Substitutions in an antibody Fv modelled against Immunity protein 51

The target is Immunity protein 51 from Actinomycetes, or possibly one domain of it.

Target sequence: MDGVEVAEIAPGEYSLSLAAGTTDVDDVISELGHEPNGYFWEGIVELLVRSEAPTLEGRFSSDPEAGAFYATSTDRNALDDLAVLLHAVAADGHRLRRLVKFAEANGFEFDD

Starting Fv, numbered sequentially along each chain: VH: QVQLVQSGAEVKKPGSSVKVSCKASGYDLDDDLNHWVRQAPGQGLEWIGYIFPDIVLIEYNQKFKDKATITADESTNTAYMELSSLRSEDTAVYYCARTDKGVLYWGQGTLVTVSS VL: DIQMTQSPSTLSASVGDRVTITCSASSSVTYGHWYQQKPGKAPKLLIYTTSKLHSGVPARFSGSGSGTEFTLTISSLQPDDFATYYCHQISIWSNTFGQGTKVEVK

The predicted pose of the binder on its target:
């Protein structure tokens, strides 16, 4: 598993998780002046939904922590779609760098 | 001290083109969004597009996609906007602006007048 | 795209008046920014991040709001304040100015 996982946590309830500090892009996150924690990844999820997957808006709840990002939903397809997007960013330092730089130039603030 | 200094006023005939320059000083043009905005006489501000050289990103307002071409020369720290196929309704003051955390800082403006 | 609508379009006022200009966004935005423009001059930053005064801006200016509603207030209008004011938002996919509010001598 590549650090982004979707699992059933109760009947009809699903969780997406990303353990912070375990991605190939952690060094890029630090270079950009951020902490690779769940709050940073909540910001990335917000940006991805707004830019690439507006149909995901409102289909999951975010629950970031210092050690991990979590999202929960009764809609497994929403979390599977989010996992694909999040995995792609977590594996591509150039894409992450462009997303963060563009967002911050536009005044987006991460809570990390 | 951050400054954006634009090229001087231009008077052009319909059907011609114009290239406006915007020289940045006090910051690296590569590191931010560099916007172009127009203001026709007596009108409000209208966004044209931007360039972000560091991430190789250029975007246009759809209205201006066939009218404006935005470029940057990183070695001279200068952004450019070329307007093609000029018409009288292209008469306006054209501003460049840098973004710093979502806030615009403006050049002095360049008046482009299109008349026969 | 996010639309920014200012009210009023024109405001007649006298020196010493309290002036309030509002800006409504068609959907929620994180911050509103305010620019002042005088004839023949470029716009200049007045208020950023909804409520923070840019360096050198007099304390009579203030900004407030959140979500879809933002307000610029001039507590006691001075002669130098007769100008056009623009609200502005910039987000990842949207860069929008209000139509402007002209504050003119009554």
């Amino acid at each position: 598993m590549d650090g982004v996982e979707v699992a059933e946590i109760a009947p009809g309830e699903y969780s997406l998780s990303l353990a912070a500090g375990t991605t190939d892009v952690d060094d890029v996150i630090s270079e950009l002046g951020h902490e690779p924690n769940g709050y940073f990844w909540e910001g990335i999820v917000e940006l991805l939904v707004r830019s690439e997957a507006p149909t995901l808006e409102g289909r999951f709840s975010s629950d970031p922590e210092a050690g991990a990002f979590y999202a929960t939903s009764t809609d497994r397809n929403a979390l599977d779609d989010l996992a694909v997007l999040l995995h792609a960013v977590a594996a591509d330092g150039h894409r992450l760098r462009r997303l963060v730089k563009f967002a911050e130039a536009n005044g987006f603030e991460f809570d990390d | 001290q951050v400054q954006l200094v634009q090229s001087g006023a231009e008077v052009k005939k319909p059907g011609s083109s114009v290239k406006v320059s915007c020289k940045a000083s006090g910051y690296d043009l590569d590191d931010d969004l560099n916007h172009w905005v127009r203001q026709a006489p007596g009108q409000g501000l209208e966004w044209i597009g931007y360039i972000f050289p560091d991430i190789v990103l250029i975007e246009y307002n759809q209205k201006f996609k066939d009218k404006a071409t935005i470029t940057a020369d990183e070695s001279t720290n200068t952004a450019y906007m070329e307007l093609s196929s000029l018409r009288s309704e292209d008469t306006a003051v054209y501003y460049c602006a840098r973004t710093d955390k979502g806030v615009l800082y403006w050049g002095q403006g360049t008046l482009v007048t299109v008349s026969s | 795209d996010i639309q920014m609508t200012q009210s009023p379009s024109t405001l007649s006022a006298s020196v010493g008046d309290r002036v309030t200009i509002t800006c409504s966004a068609s959907s929620s935005v994180t911050y509103g920014h305010w620019y002042q423009q005088k004839p023949g001059k470029a716009p200049k930053l007045l208020i950023y991040t909804t409520s923070k005064l840019h360096s050198g801006v007099p304390a009579r200016f203030s900004g407030s709001g959140s979500g879809t509603e933002f307000t610029l207030t001039i507590s006691s209008l001075q002669p130098d304040d007769f100008a056009t004011y623009y609200c502005h938002q910039i987000s990842i996919w949207s860069n929008t100015f209000g139509q402007g509010t002209k504050v003119e001598v009554k």

All structures and outcomes described here come from computation, and no affinity has been measured.

The first design combines VH L33T with VL I90Y. VH L33, in CDR-H1, rests against target F102 and A105, and VL I90, in CDR-L3, against target N106. The pair is predicted to impair binding, and the starting Fv remains the parent sequence. No reliable pose emerges. Threonine may cover the nonpolar patch less well, or tyrosine may crowd N106, but the two effects cannot be separated.

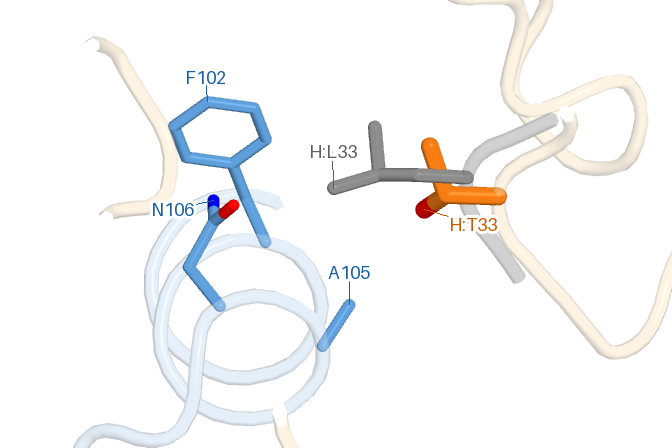
VH L33T overlaid on the parent pose near target F102, A105 and N106, with the old side chain gray, the new one orange and target residues blue. Only one of the repeated predictions is pictured each time, with dashes for its possible hydrogen bonds; a bond that most other predictions lack is treated as absent in the text.

VH L33G/VL Y31R again replaces the leucine lying on target F102 and A105, along with a CDR-L1 tyrosine that only grazes target G107. This design is less likely to bind, by the model, and is set aside. Its placement is uncertain. Both designs so far shrink VH 33, which suggests that the site needs filling, although each also alters VL.

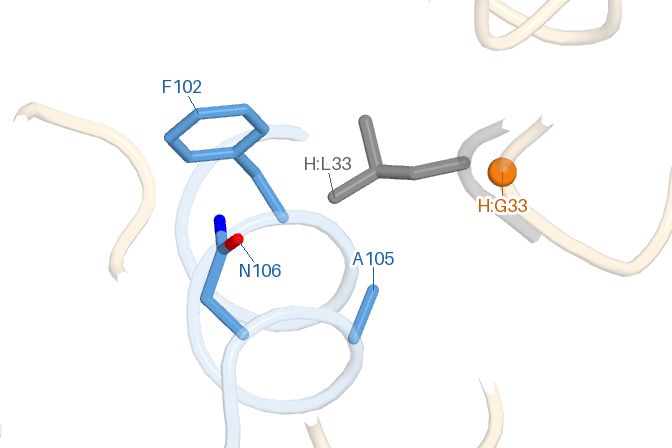
VH L33G overlaid on the parent pose beside target F102, A105 and N106.

VH I55T/L57V changes two CDR-H2 residues. I55 lies against target R98, K101 and F102, and L57 also meets F102. Predicted affinity decreases sharply, so the parent sequence stands. The model finds no dependable arrangement of the complex. Both replacements are smaller and threonine is more polar, so a loss of hydrophobic cover over target F102 is a plausible cause.

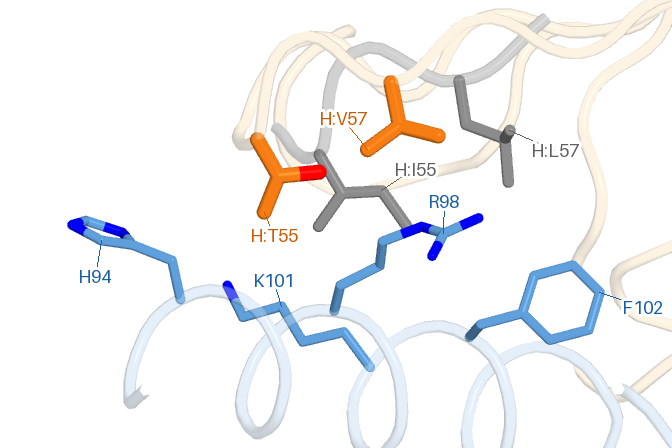
VH I55T/L57V with target H94, R98, K101 and F102.

VH K101N replaces a CDR-H3 lysine in marginal contact with target E104, A105, N106 and G107. The substitution is expected to hurt and is dropped. The pose becomes uncertain, which such light contacts do not readily explain. The lysine may offer a favorable charge near target E104 or support the shape of its loop.

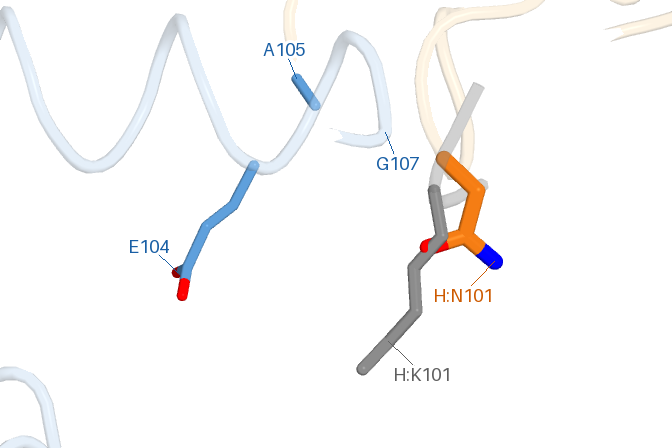
VH K101N near target E104, A105 and G107.

In VH F52L/VL I92L, the CDR-H2 phenylalanine being replaced sits on target F102 and A105, and the CDR-L3 isoleucine on target L47, F102 and A103. The predicted effect is negative, and neither substitution is kept. The Fv cannot be placed with confidence. Since both sites stay hydrophobic, shape probably matters, whether the flat ring at VH 52 or the branching at VL 92.

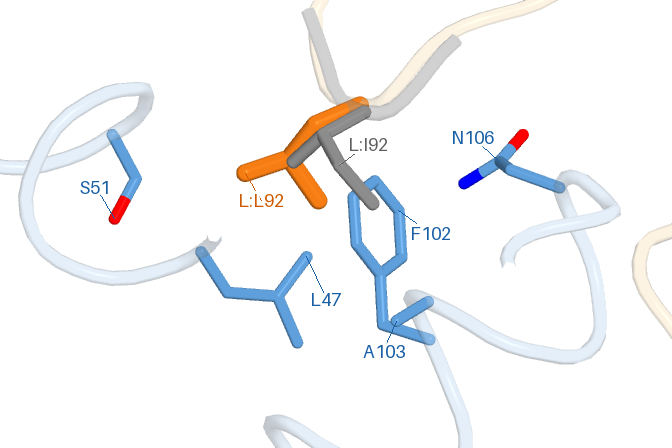
VL I92L overlaid on the parent pose among target L47, S51, F102, A103 and N106.

VH T99M/K101Y alters two peripheral CDR-H3 residues: T99 brushes target A105, and K101 skirts the target from E104 to G107. The design is predicted to impair binding severely and is discarded. There is no trustworthy pose to inspect. Removal of the lysine, shared with VH K101N, may contribute, and the added bulk could also disturb the loop.

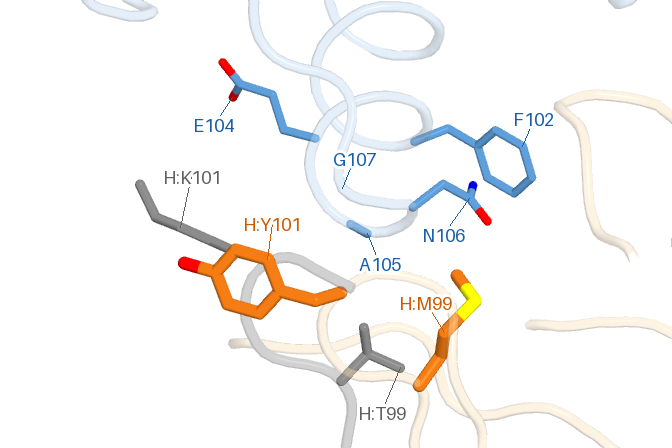
VH T99M/K101Y with target F102, E104, A105, N106 and G107.

VH I55L/L57Y returns to the isoleucine that contacts target R98, K101 and F102 and the leucine that contacts F102. Predicted affinity increases, and this design becomes the parent sequence. VH L55 retains target R98 and F102, while VH Y57 lies against target R50, S51 and F102 and hydrogen-bonds to R50. Tyrosine plausibly suits the site because its ring covers F102 while its length and hydroxyl bring polar neighbors within reach.

The pose also shifts. VH D31 gains a salt bridge to target K101, VH Y50 a hydrogen bond to target N106, and VH D54 packing against target R98. In exchange, VH L33 leaves target F102, VL I92 leaves target L47, and VH G102 loses its backbone hydrogen bond to target A105. The predicted gain belongs to the pair and this rearrangement together.

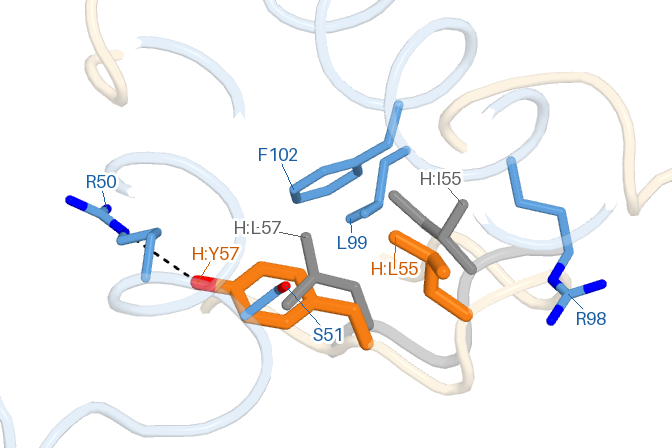
VH I55L/L57Y with target R50, S51, R98, L99 and F102, the old binder overlaid on the new pose.

The next design is VH F52I/L55M. In the parent sequence, F52 now contacts target K101 and F102, and L55 contacts R98 and F102. The substitutions are expected to hurt and are not retained. The Fv adopts a different pose, with I52 only grazing target R98 and K101, and M55 lying along target H94, R97, R98 and K101. Neither reaches target F102, which probably accounts for the loss.

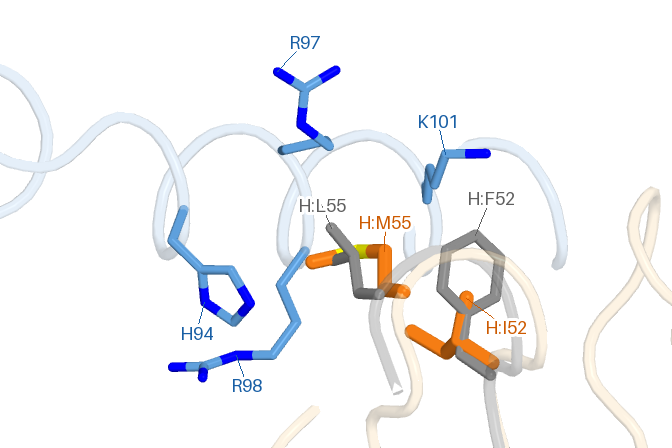
VH F52I/L55M with target H94, R97, R98 and K101, the old binder overlaid on the new pose.

VL I92L is then tested alone, at a position that now makes only faint contact with target N106. The predicted effect is negative, so isoleucine stays. The leucine forms a backbone-to-backbone hydrogen bond with N106, and the contacts therefore do not explain the outcome. Isoleucine's branching close to the backbone may better support CDR-L3.

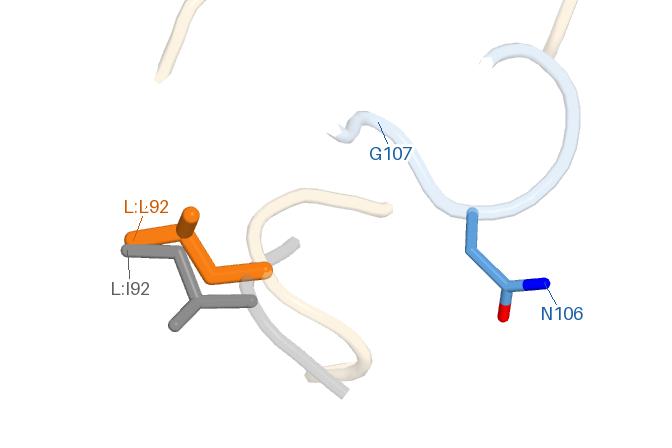
VL I92L beside target N106 and G107.

VH D54G/VL S91G removes two side chains. VH D54 lies against target R98 and K101 and forms a salt bridge with K101, whereas VL S91 is just within reach of target N106. The design is more likely to bind, by the model, and takes over as the parent sequence. The glycines make little contact, VH G54 with target R98 and VL G91 with target N106 and G107. However, VH D31 moves its salt bridge from target K101 to R98 and gains a hydrogen bond to K101 involving the backbone, and VH F52 now meets R98. The extra room or flexibility may let these neighbors settle, though neither glycine can be credited alone.

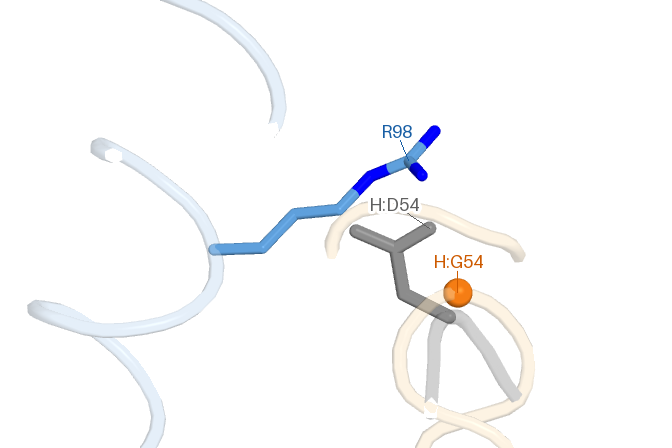
VH D54G near target R98, the old binder overlaid on the new pose.

VH L33H replaces a leucine whose packing is now limited to target A105. It is predicted to improve binding and joins the parent sequence. The histidine contacts both target F102 and A105 and hydrogen-bonds to N106. Elsewhere, VL W93 gains contact with target F108, and VH Y50 loses its packing on F102. The imidazole likely fits because it supplies both a flat surface and a polar nitrogen, whereas the earlier threonine and glycine offer less bulk and reach.

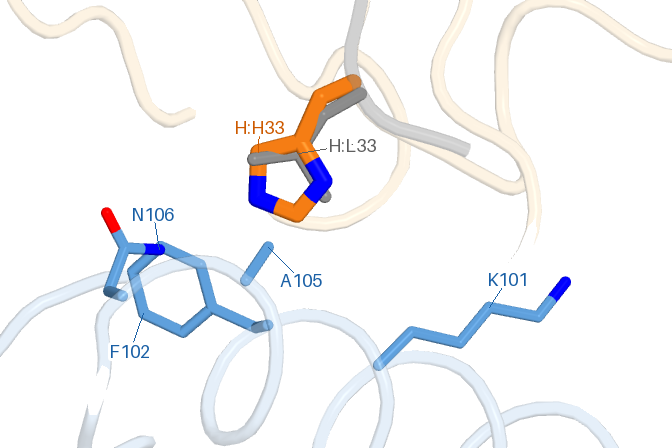
VH L33H with target K101, F102, A105 and N106.

VL W93F/N95L changes two CDR-L3 residues. W93 spans target L47, R50, F102, N106 and F108 and shares a backbone hydrogen bond with N106, which N95 touches only lightly. Predicted affinity decreases steeply, and the design is rejected. No pose is well supported. Phenylalanine probably cannot cover the same area as tryptophan, although replacing the asparagine may also unsettle the loop.

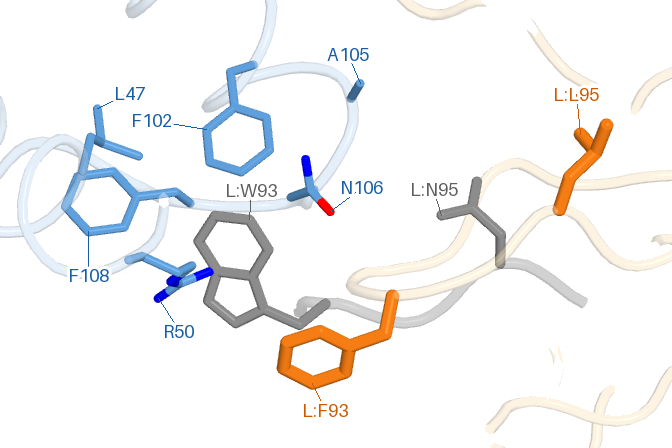
VL W93F/N95L with target L47, R50, F102, A105, N106 and F108.

VH Y57T replaces the tyrosine that hydrogen-bonds to target R50 and rests on R50, S51 and F102. By the model, this design is much less likely to bind, and tyrosine is kept. The complex has no dependable pose. Threonine has a hydroxyl but presumably lacks the length to bridge these residues, consistent with the earlier design carrying valine here.

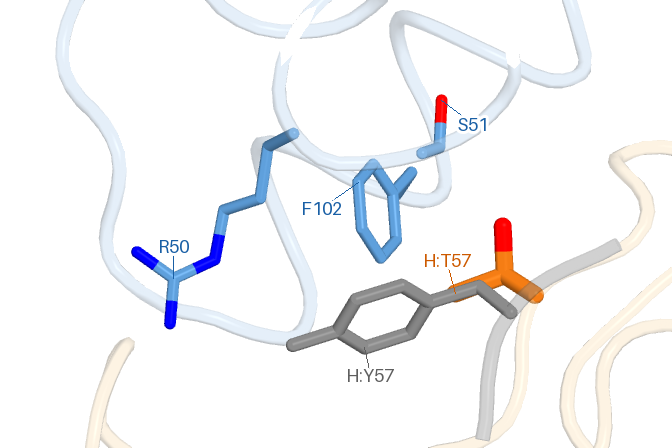
VH Y57T overlaid on the parent pose near target R50, S51 and F102.

VH Y50S/VL T30I alters a CDR-H2 tyrosine hydrogen-bonded to target N106 and a CDR-L1 threonine at the fringe of target G107 and E109. The pair is expected to hurt greatly, leaving the parent sequence unchanged. Its orientation on the target is unresolved. Serine is probably too short to reach N106 and may leave a cavity, though the isoleucine could also be unfavorable near the charged target E109.

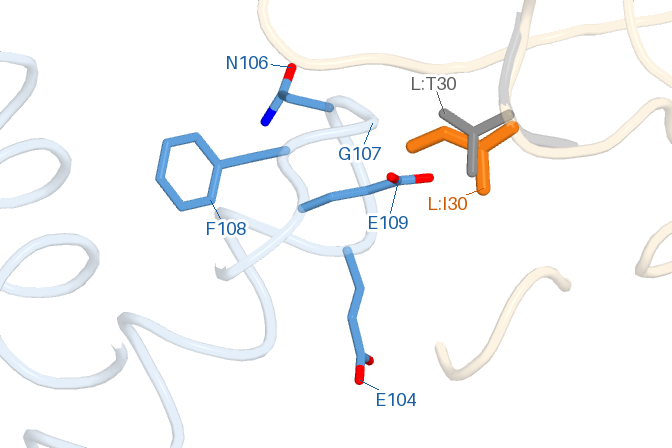
VL T30I overlaid on the parent pose near target E104, N106, G107, F108 and E109.

In VH D31I/F52Y, the CDR-H1 aspartate being replaced forms a salt bridge with target R98 and hydrogen bonds with H94 and K101, the latter involving the backbone. The phenylalanine lies on target R98 and F102. The predicted effect is strongly negative, and both original residues stay. Again the model gives no reliable placement. Isoleucine cannot reproduce the carboxylate's interactions, a likely cause, but the added hydroxyl at VH 52 may also fit poorly.

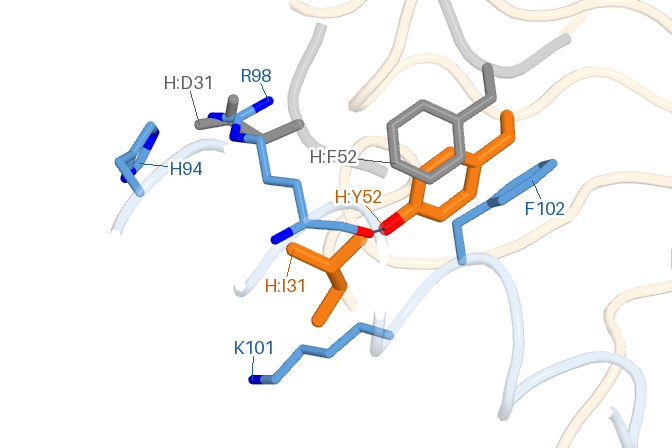
VH D31I/F52Y with target H94, R98, K101 and F102.

The best design overall carries VH L33H/D54G/L55/Y57 and VL G91, the product of the substitutions VH L33H/D54G/I55L/L57Y and VL S91G. It is predicted to bind far better than the starting Fv, and its interface is modelled with confidence.

Final sequence: VH: QVQLVQSGAEVKKPGSSVKVSCKASGYDLDDDHNHWVRQAPGQGLEWIGYIFPGLVYIEYNQKFKDKATITADESTNTAYMELSSLRSEDTAVYYCARTDKGVLYWGQGTLVTVSS VL: DIQMTQSPSTLSASVGDRVTITCSASSSVTYGHWYQQKPGKAPKLLIYTTSKLHSGVPARFSGSGSGTEFTLTISSLQPDDFATYYCHQIGIWSNTFGQGTKVEVK

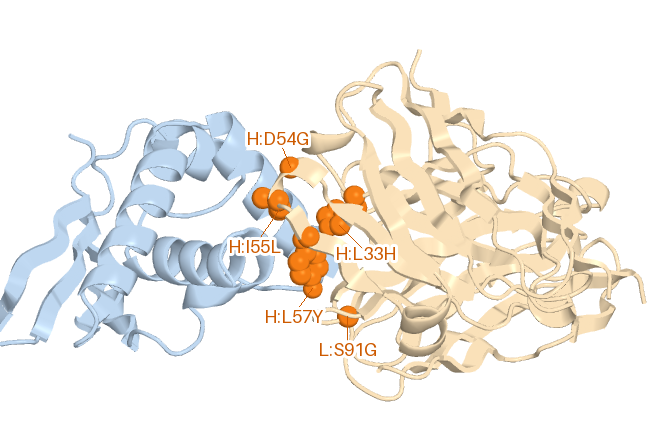
The whole final complex, with the target pale blue, the Fv pale orange and side chains that differ from the start shown as orange spheres.

The predictions favor a binder that surrounds target F102 with rings and large hydrophobic side chains: VH H33, F52, L55 and Y57, and VL W93. VH L55 also reaches target E52, R98 and L99, while VL W93 extends the cover to target L47 and F108. Around this core, the favored partners are polar: an aspartate at VH 31 for target H94 and R98, a tyrosine at VH 57 for target R50, and VH H33, VH Y50 and the VL W93 backbone for target N106, with VL I90 packed alongside. The evidence is most direct for histidine at VH 33, tyrosine at VH 57 and isoleucine at VL 92, each tested by a single substitution, while the glycines at VH 54 and VL 91 are favored only as a pair. The predictions argue against shrinking the side chains around target F102 and N106, removing the charge at VH 31, or treating lightly contacting residues such as VH K101 and VL I92 as free to change.